# Nanobody design against a VirD4 component

The target was a Bacillota protein annotated as "Type IV secretory pathway, VirD4 components", possibly a single domain of it.

Target sequence: MKYNPLAYIRSEKDILKLVNALILNTKGEGEKSSKDFWVKAERLYYCALIGYIWYEAPEEERNFITLLDLINASEAREDDEEYQSPVDILFQQLEEKDPDHFAVKQYRKFKMAAGVICSK

Starting nanobody, numbered sequentially along the chain: QVQLVETGGGLVQAGGSLRLSCAASGRTFSLYSMAWFRQAPGTEREFVALISRSGRTKYADSVKGRFVISRDNDKNMAYLQMNSLKSEDTAIYYCGASTPRYIPLLLFEEVYSYWGQGTQVTVSS

Structure prediction before any mutation:
Amino acid sequence: MKYNPLAYIRSEKDILKLVNALILNTKGEGEKSSKDFWVKAERLYYCALIGYIWYEAPEEERNFITLLDLINASEAREDDEEYQSPVDILFQQLEEKDPDHFAVKQYRKFKMAAGVICSK
Amino acid sequence: QVQLVETGGGLVQAGGSLRLSCAASGRTFSLYSMAWFRQAPGTEREFVALISRSGRTKYADSVKGRFVISRDNDKNMAYLQMNSLKSEDTAIYYCGASTPRYIPLLLFEEVYSYWGQGTQVTVSS
Repeated sequence: MKYNPLAYIRSEKDILKLVNALILNTKGEGEKSSKDFWVKAERLYYCALIGYIWYEAPEEERNFITLLDLINASEAREDDEEYQSPVDILFQQLEEKDPDHFAVKQYRKFKMAAGVICSK
Repeated sequence: QVQLVETGGGLVQAGGSLRLSCAASGRTFSLYSMAWFRQAPGTEREFVALISRSGRTKYADSVKGRFVISRDNDKNMAYLQMNSLKSEDTAIYYCGASTPRYIPLLLFEEVYSYWGQGTQVTVSS
């Protein structure tokens, strides 16, 4: 059987543990100067995506392939500040259905943090 | 990396049927999710139907129960069987291919990296 860390999530606390492990495994050790700000934004981002998958995806799609699909569909367009990615739209649809959804709250915080980092 | 060619369009009376084919050239057809989108003049390209690489399907509400999407990985083909056609089905139909598996993403034209040139379907009343 293929390894699937999302299959072991039983609570939102488990999502936080998984995200922290992912961030630790992907970080270079030389980038300390903006660590707190970017790490917090990145944590919110992964919590939002993994939370979305855990709550909203059918069991056969609760896996890292789905996470990679969402990450790849999240790219911003440099030439259009008003561009909304497919992922932005999926989260807007979820917010309309359930504004207090765990993933929606993480994504909203991410967009606020990302806007502060990239504001000009 | 993959080229797509749609065939099977044409003129048909309302209530009739038509079958569109999408021939893919190149390797690894089985790794792509396939979809049909359509576009009438003055409108945006709209989702019609998809079939994931694993064979799962989804349809736009406007075509549910009338259209059937299928694929044949041995022949590198995707098909759209269109039954009970209505005048509002008149459009250019485009076949698209994409690597994502997660079906809600496949509803967005932006996730499709490869497109055919389209085939015209005209439904007369």

All structures and effects on binding were computed predictions about the interface, and none was measured.

## The CDR3 loop against target Tyr52 and Leu70

P104R improved predicted affinity over the starting design. Pro104, in the binder's CDR3, had only grazed target Leu90. The longer arginine hydrogen-bonded to target Tyr52 and the backbone of Glu56, and binder Ile103 gained a backbone hydrogen bond to target Glu61. These bonds apparently outweighed the loss of packing between binder Leu105 and target Leu90. The variant became the baseline.

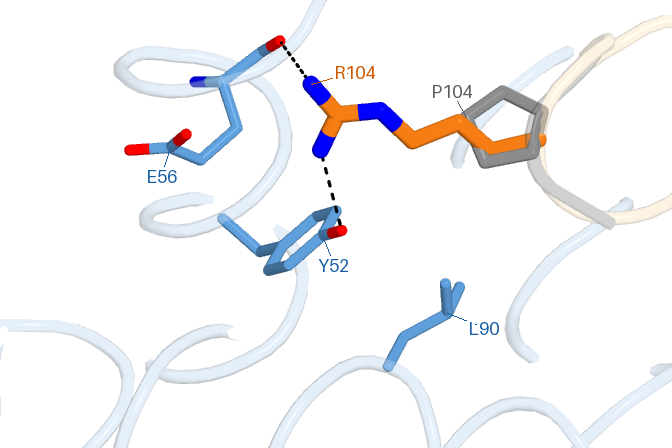
P104R, with the old side chain in gray, the new one in orange, and target Tyr52, Glu56 and Leu90 in blue. The close-ups each come from a single predicted structure, whose polar contacts are dashed; the description keeps to bonds found in a majority of the models.

The Y102D variant was predicted to bind far worse than the baseline. Binder Tyr102 had nestled against target Tyr52, Ala57, Glu61, Thr66, Asp69 and Leu70, with a backbone hydrogen bond to Asp69. With aspartate, no reliable binding position emerged. A short carboxylate probably could not replace the ring's packing, and the nearby target acids may have repelled it.

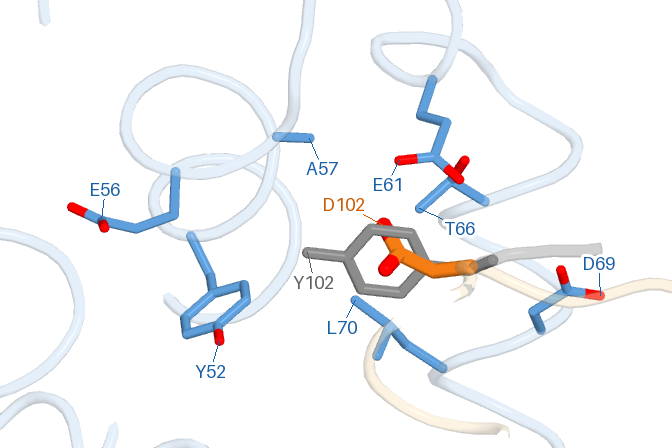
Y102D laid onto the baseline pose, near target Tyr52, Glu61, Asp69 and Leu70.

For Y102R, the computed effect on binding was strongly unfavorable. Again the nanobody could not be placed with confidence. A positive charge might seem suited to target Glu61 and Asp69, but the site apparently needed a flat packing surface more than an opposite charge.

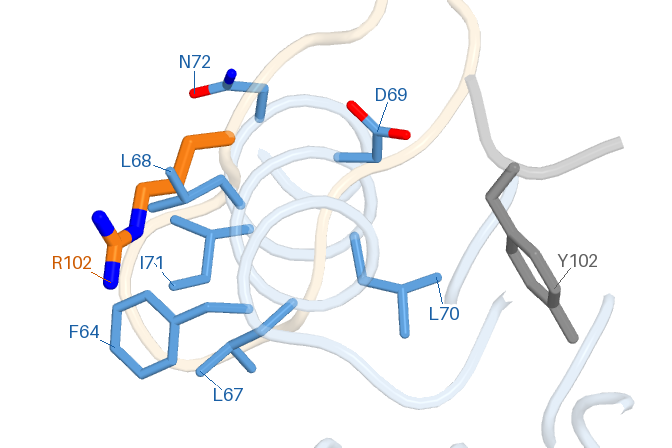
Y102R laid onto the baseline pose, near target Phe64, Leu67, Asp69 and Leu70.

Together, Y102I and E110Y severely hurt predicted binding. Binder Glu110 had only brushed target Tyr83 and Pro86, and the variant gave no dependable pose from which to read new contacts. Losing the ring at 102 was a plausible cause, though the two mutations could not be separated. The baseline kept Tyr102 and Glu110.

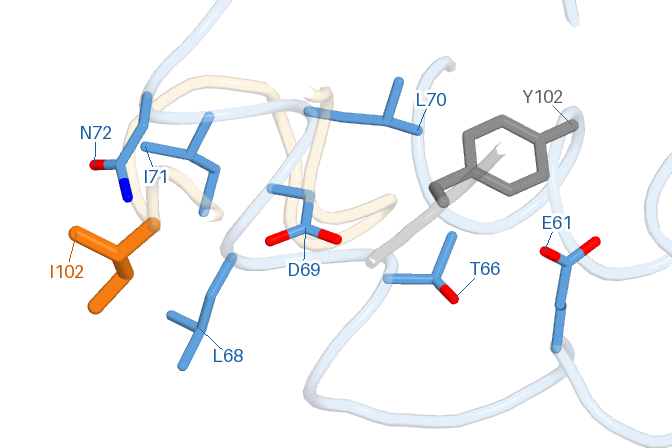
Y102I laid onto the baseline pose, near target Glu61, Thr66, Asp69 and Leu70.

The modelled interaction benefited from Y102F, which joined the baseline. Phenylalanine kept all of tyrosine's packing partners and the backbone bond to target Asp69, so the contacts did not explain the gain. One possibility was that tyrosine's hydroxyl had paid a cost for leaving water without finding a good partner.

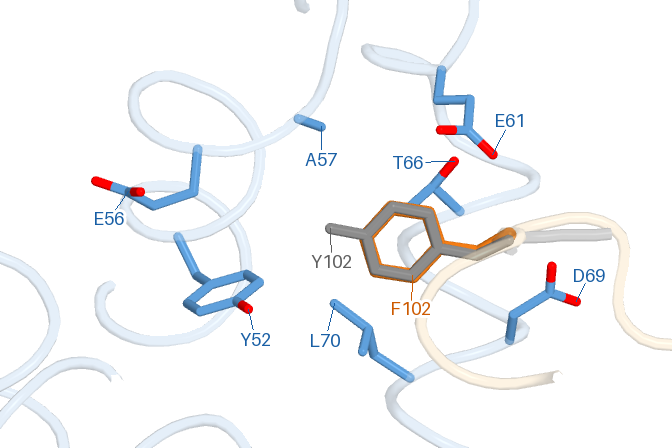
Y102F among target Tyr52, Ala57, Glu61, Thr66, Asp69 and Leu70.

## The target helix bearing Pro86, Ile89 and Leu90

F108A caused a steep decline in predicted affinity and was dropped. Further along CDR3, Phe108 had covered target Pro86, Ile89 and Leu90, whereas alanine made no lasting contact. Binder Arg104 gained packing and a salt bridge with target Glu56, and binder Leu105 regained target Leu90, but these apparently could not compensate for uncovering the nonpolar patch.

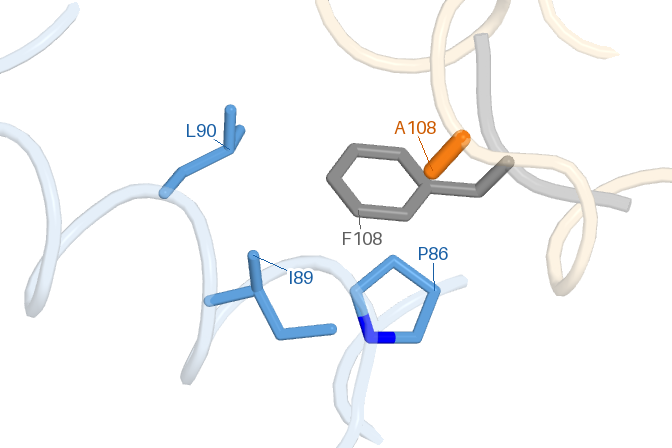
F108A facing target Pro86, Ile89 and Leu90.

The variant with F108L and E110N was expected to bind better, and became the baseline. Leucine kept phenylalanine's partners, suggesting that this patch did not require a ring. Where Glu110 had hardly engaged, the neutral Asn110 hydrogen-bonded to the backbone of target Gln84 and rested against Pro86. Binder Ile103 also gained packing with target Glu61, and binder Leu105 with target Pro86 and Leu90. The credit belonged to the mutations as a pair.

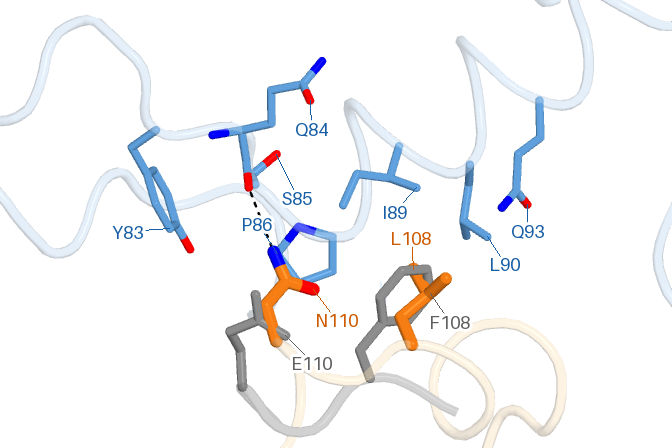
F108L and E110N beside target Tyr83, Gln84, Pro86, Ile89 and Leu90.

R101K with L108Y had a strongly unfavorable predicted effect, and neither was kept. Binder Lys101 preserved the backbone bond to target Asp69 but lost arginine's packing against Ile65. Binder Tyr108 met target Ile89 and Leu90 but missed Pro86, and binder Ile103 lost its packing with target Glu61. Poorer fit at either mutated site could have contributed.

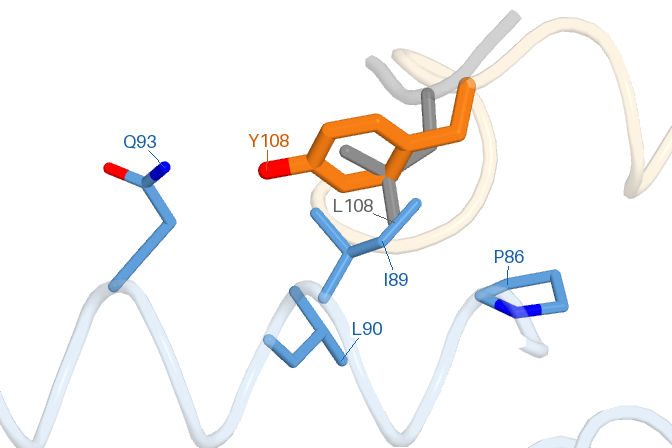
L108Y facing target Pro86, Ile89, Leu90 and Gln93.

Combining R56N and L108I was roughly neutral for predicted binding, so the baseline stood. Arg56, in the binder's CDR2, had formed salt bridges with target Glu60 and Glu61, while asparagine held no steady contact. Binder Ile103 again lost its packing with target Glu61, but Ile108 retained all of leucine's partners. The salt bridges therefore seemed dispensable, unless isoleucine had offset their loss.

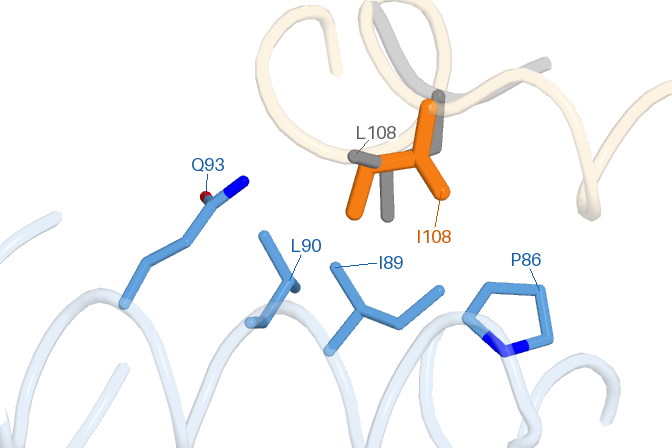
L108I facing target Pro86, Ile89, Leu90 and Gln93.

## The surface spanning target Asp69 and Pro86

The computed interaction suffered with P100G and N110Y, and both were discarded. Binder Pro100 had leaned on target Asp69, which glycine scarcely reached. Binder Tyr110 lay against target Ile89, giving up asparagine's contacts with Gln84 and Pro86. A more flexible loop, the missing hydrogen bond, or both may have been responsible.

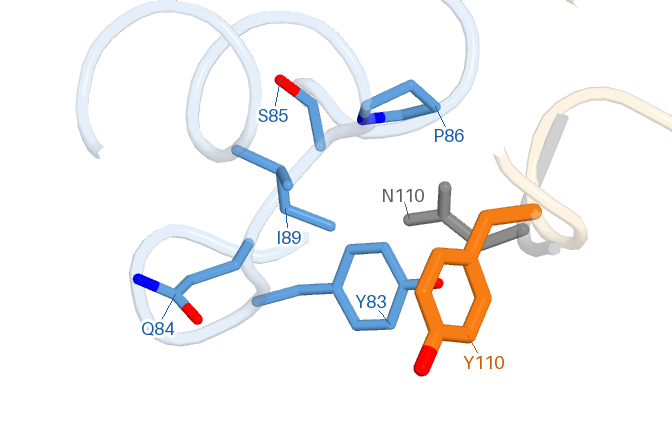
N110Y beside target Gln84, Pro86 and Ile89.

With L105Y, predicted affinity fell far below the baseline. Binder Leu105 had bridged two helical stretches of the target, touching Asp69, Leu70 and Ala73 on one and Pro86 and Leu90 on the other. The variant had no trustworthy pose, probably because tyrosine was too large for that space.

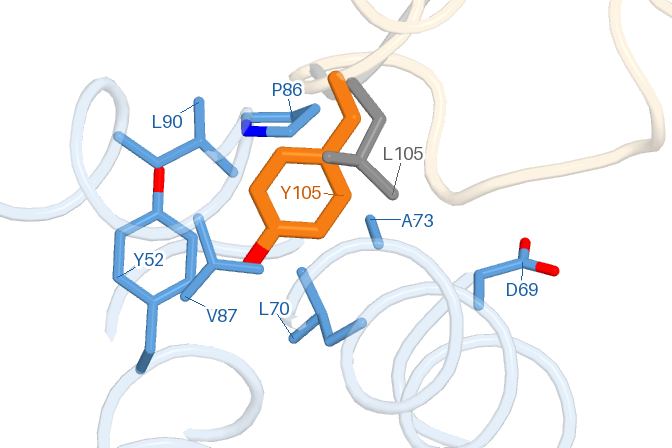
L105Y laid onto the baseline pose, among target Asp69, Leu70, Ala73, Pro86 and Leu90.

The variant carrying L108Y alone was predicted to bind worse. Tyrosine added a hydrogen bond to target Gln93 but lost Pro86, and binder Ile103 lost its packing with target Glu61. The new bond apparently did not repay the lost packing. The decline was milder than when R101K came with it, suggesting that lysine had carried a cost of its own.

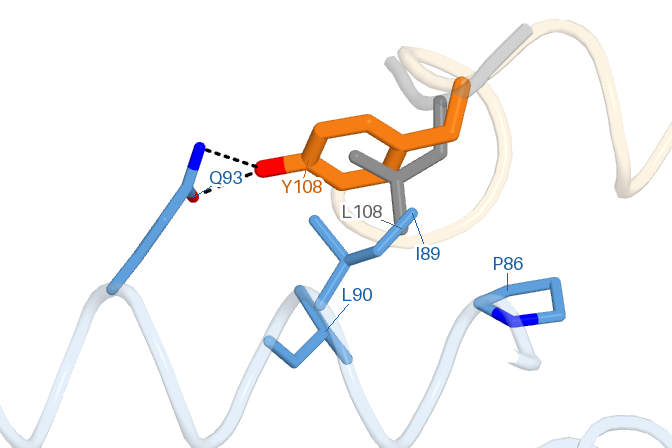
L108Y beside target Pro86, Ile89, Leu90 and Gln93.

F102Y with N110E, restoring two starting residues, had an unfavorable computed effect. Binder Tyr102 made the same contacts as phenylalanine, while Glu110 touched target Ile89 in place of Gln84 and Pro86. This agreed with the earlier preference for phenylalanine, but left the share of position 110 uncertain. The baseline was unchanged.

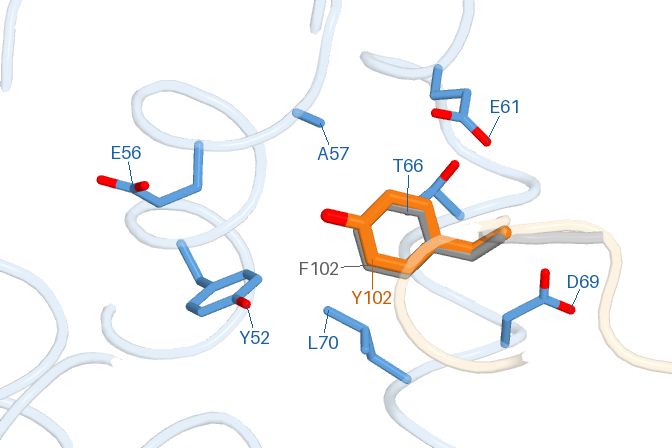
F102Y among target Tyr52, Ala57, Glu61, Thr66, Asp69 and Leu70.

P100E and L105I together greatly hurt modelled binding and were dropped. Binder Glu100 hydrogen-bonded to target Asn72 but pressed a negative charge against Asp69. Binder Ile105 kept target Ala73, Pro86 and Leu90 while losing Asp69 and Leu70, and binder Phe102 also lost its packing with Asp69. Charge repulsion and isoleucine's branching near the backbone were both plausible causes.

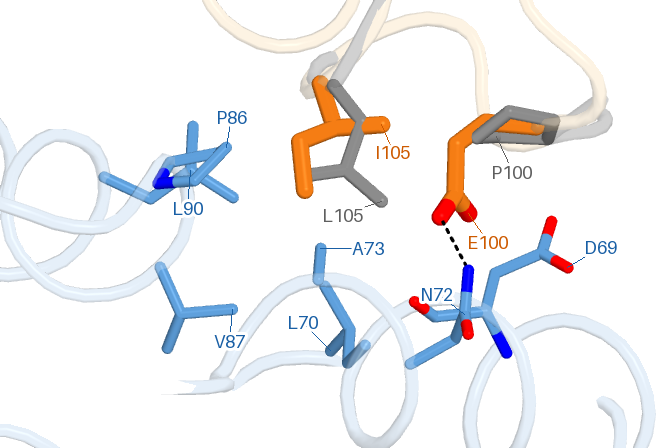
P100E and L105I near target Asp69, Leu70, Asn72, Ala73, Pro86 and Leu90.

## The edges near target Gln84 and Asn72

The predicted interaction was essentially unaffected by N110P with V111T, so neither was adopted. Binder Pro110 exchanged asparagine's contacts with target Gln84 and Pro86 for packing against Ile89. Binder Thr111 only skimmed target Pro86, where valine had rested. The hydrogen bond to Gln84 thus did not appear essential.

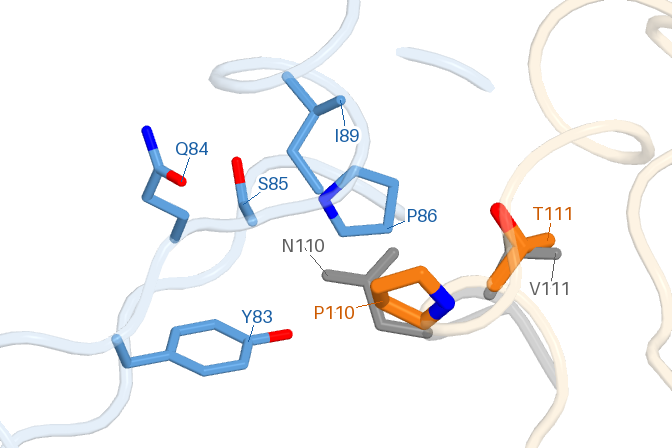
N110P and V111T beside target Gln84, Pro86 and Ile89.

P100Y produced no clear departure from the baseline in predicted affinity and was not kept. Binder Pro100 had touched only target Asp69, whereas tyrosine also lay against Asn72 and Ala73 and hydrogen-bonded to their backbones. The contacts did not explain why this brought no gain, although losing proline's rigidity may have offset them.

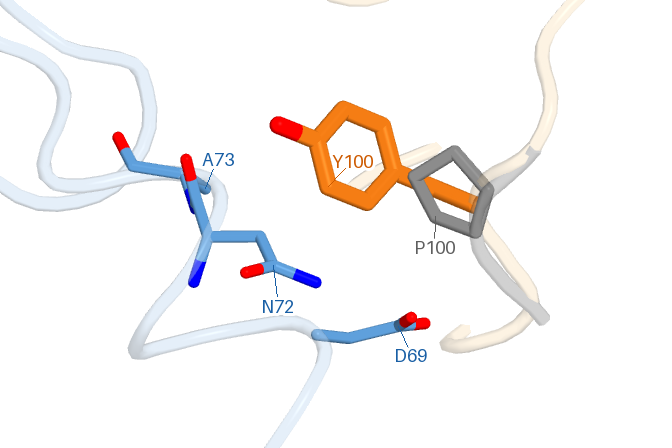
P100Y beside target Asp69, Asn72 and Ala73.

## The whole interface

The best design carried Y102F, P104R, F108L and E110N. Its interface was modelled with confidence, and it was predicted to bind far better than the starting nanobody.

Final sequence: QVQLVETGGGLVQAGGSLRLSCAASGRTFSLYSMAWFRQAPGTEREFVALISRSGRTKYADSVKGRFVISRDNDKNMAYLQMNSLKSEDTAIYYCGASTPRFIRLLLLENVYSYWGQGTQVTVSS

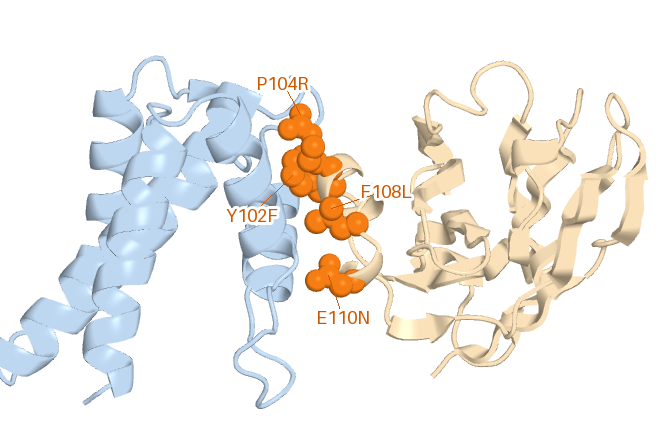
The final complex, with the target in pale blue, the binder in pale orange and the mutated side chains as orange spheres.

The predictions favored a CDR3 with closely fitting nonpolar side chains at binder positions 102, 105 and 108. Position 102 preferred an aromatic ring against target Tyr52 and Leu70, with phenylalanine ahead of tyrosine. Leucine suited 105, between the helical stretches. Position 108 needed enough nonpolar bulk to cover target Pro86, Ile89 and Leu90, which leucine, isoleucine and phenylalanine all supplied.

Around this core, the predictions favored arginine at 104, reaching target Tyr52 and Glu56, and probably keeping arginine at 101. Asparagine fitted at 110, though that position, like 56, 100 and 111, tolerated some substitution. They argued against charge at 102, tyrosine at 105, and alanine or tyrosine at 108. Less certainly, because the mutations came in pairs, they also disfavored isoleucine at 102 or 105, tyrosine at 110, and glycine or glutamate at 100, beside target Asp69.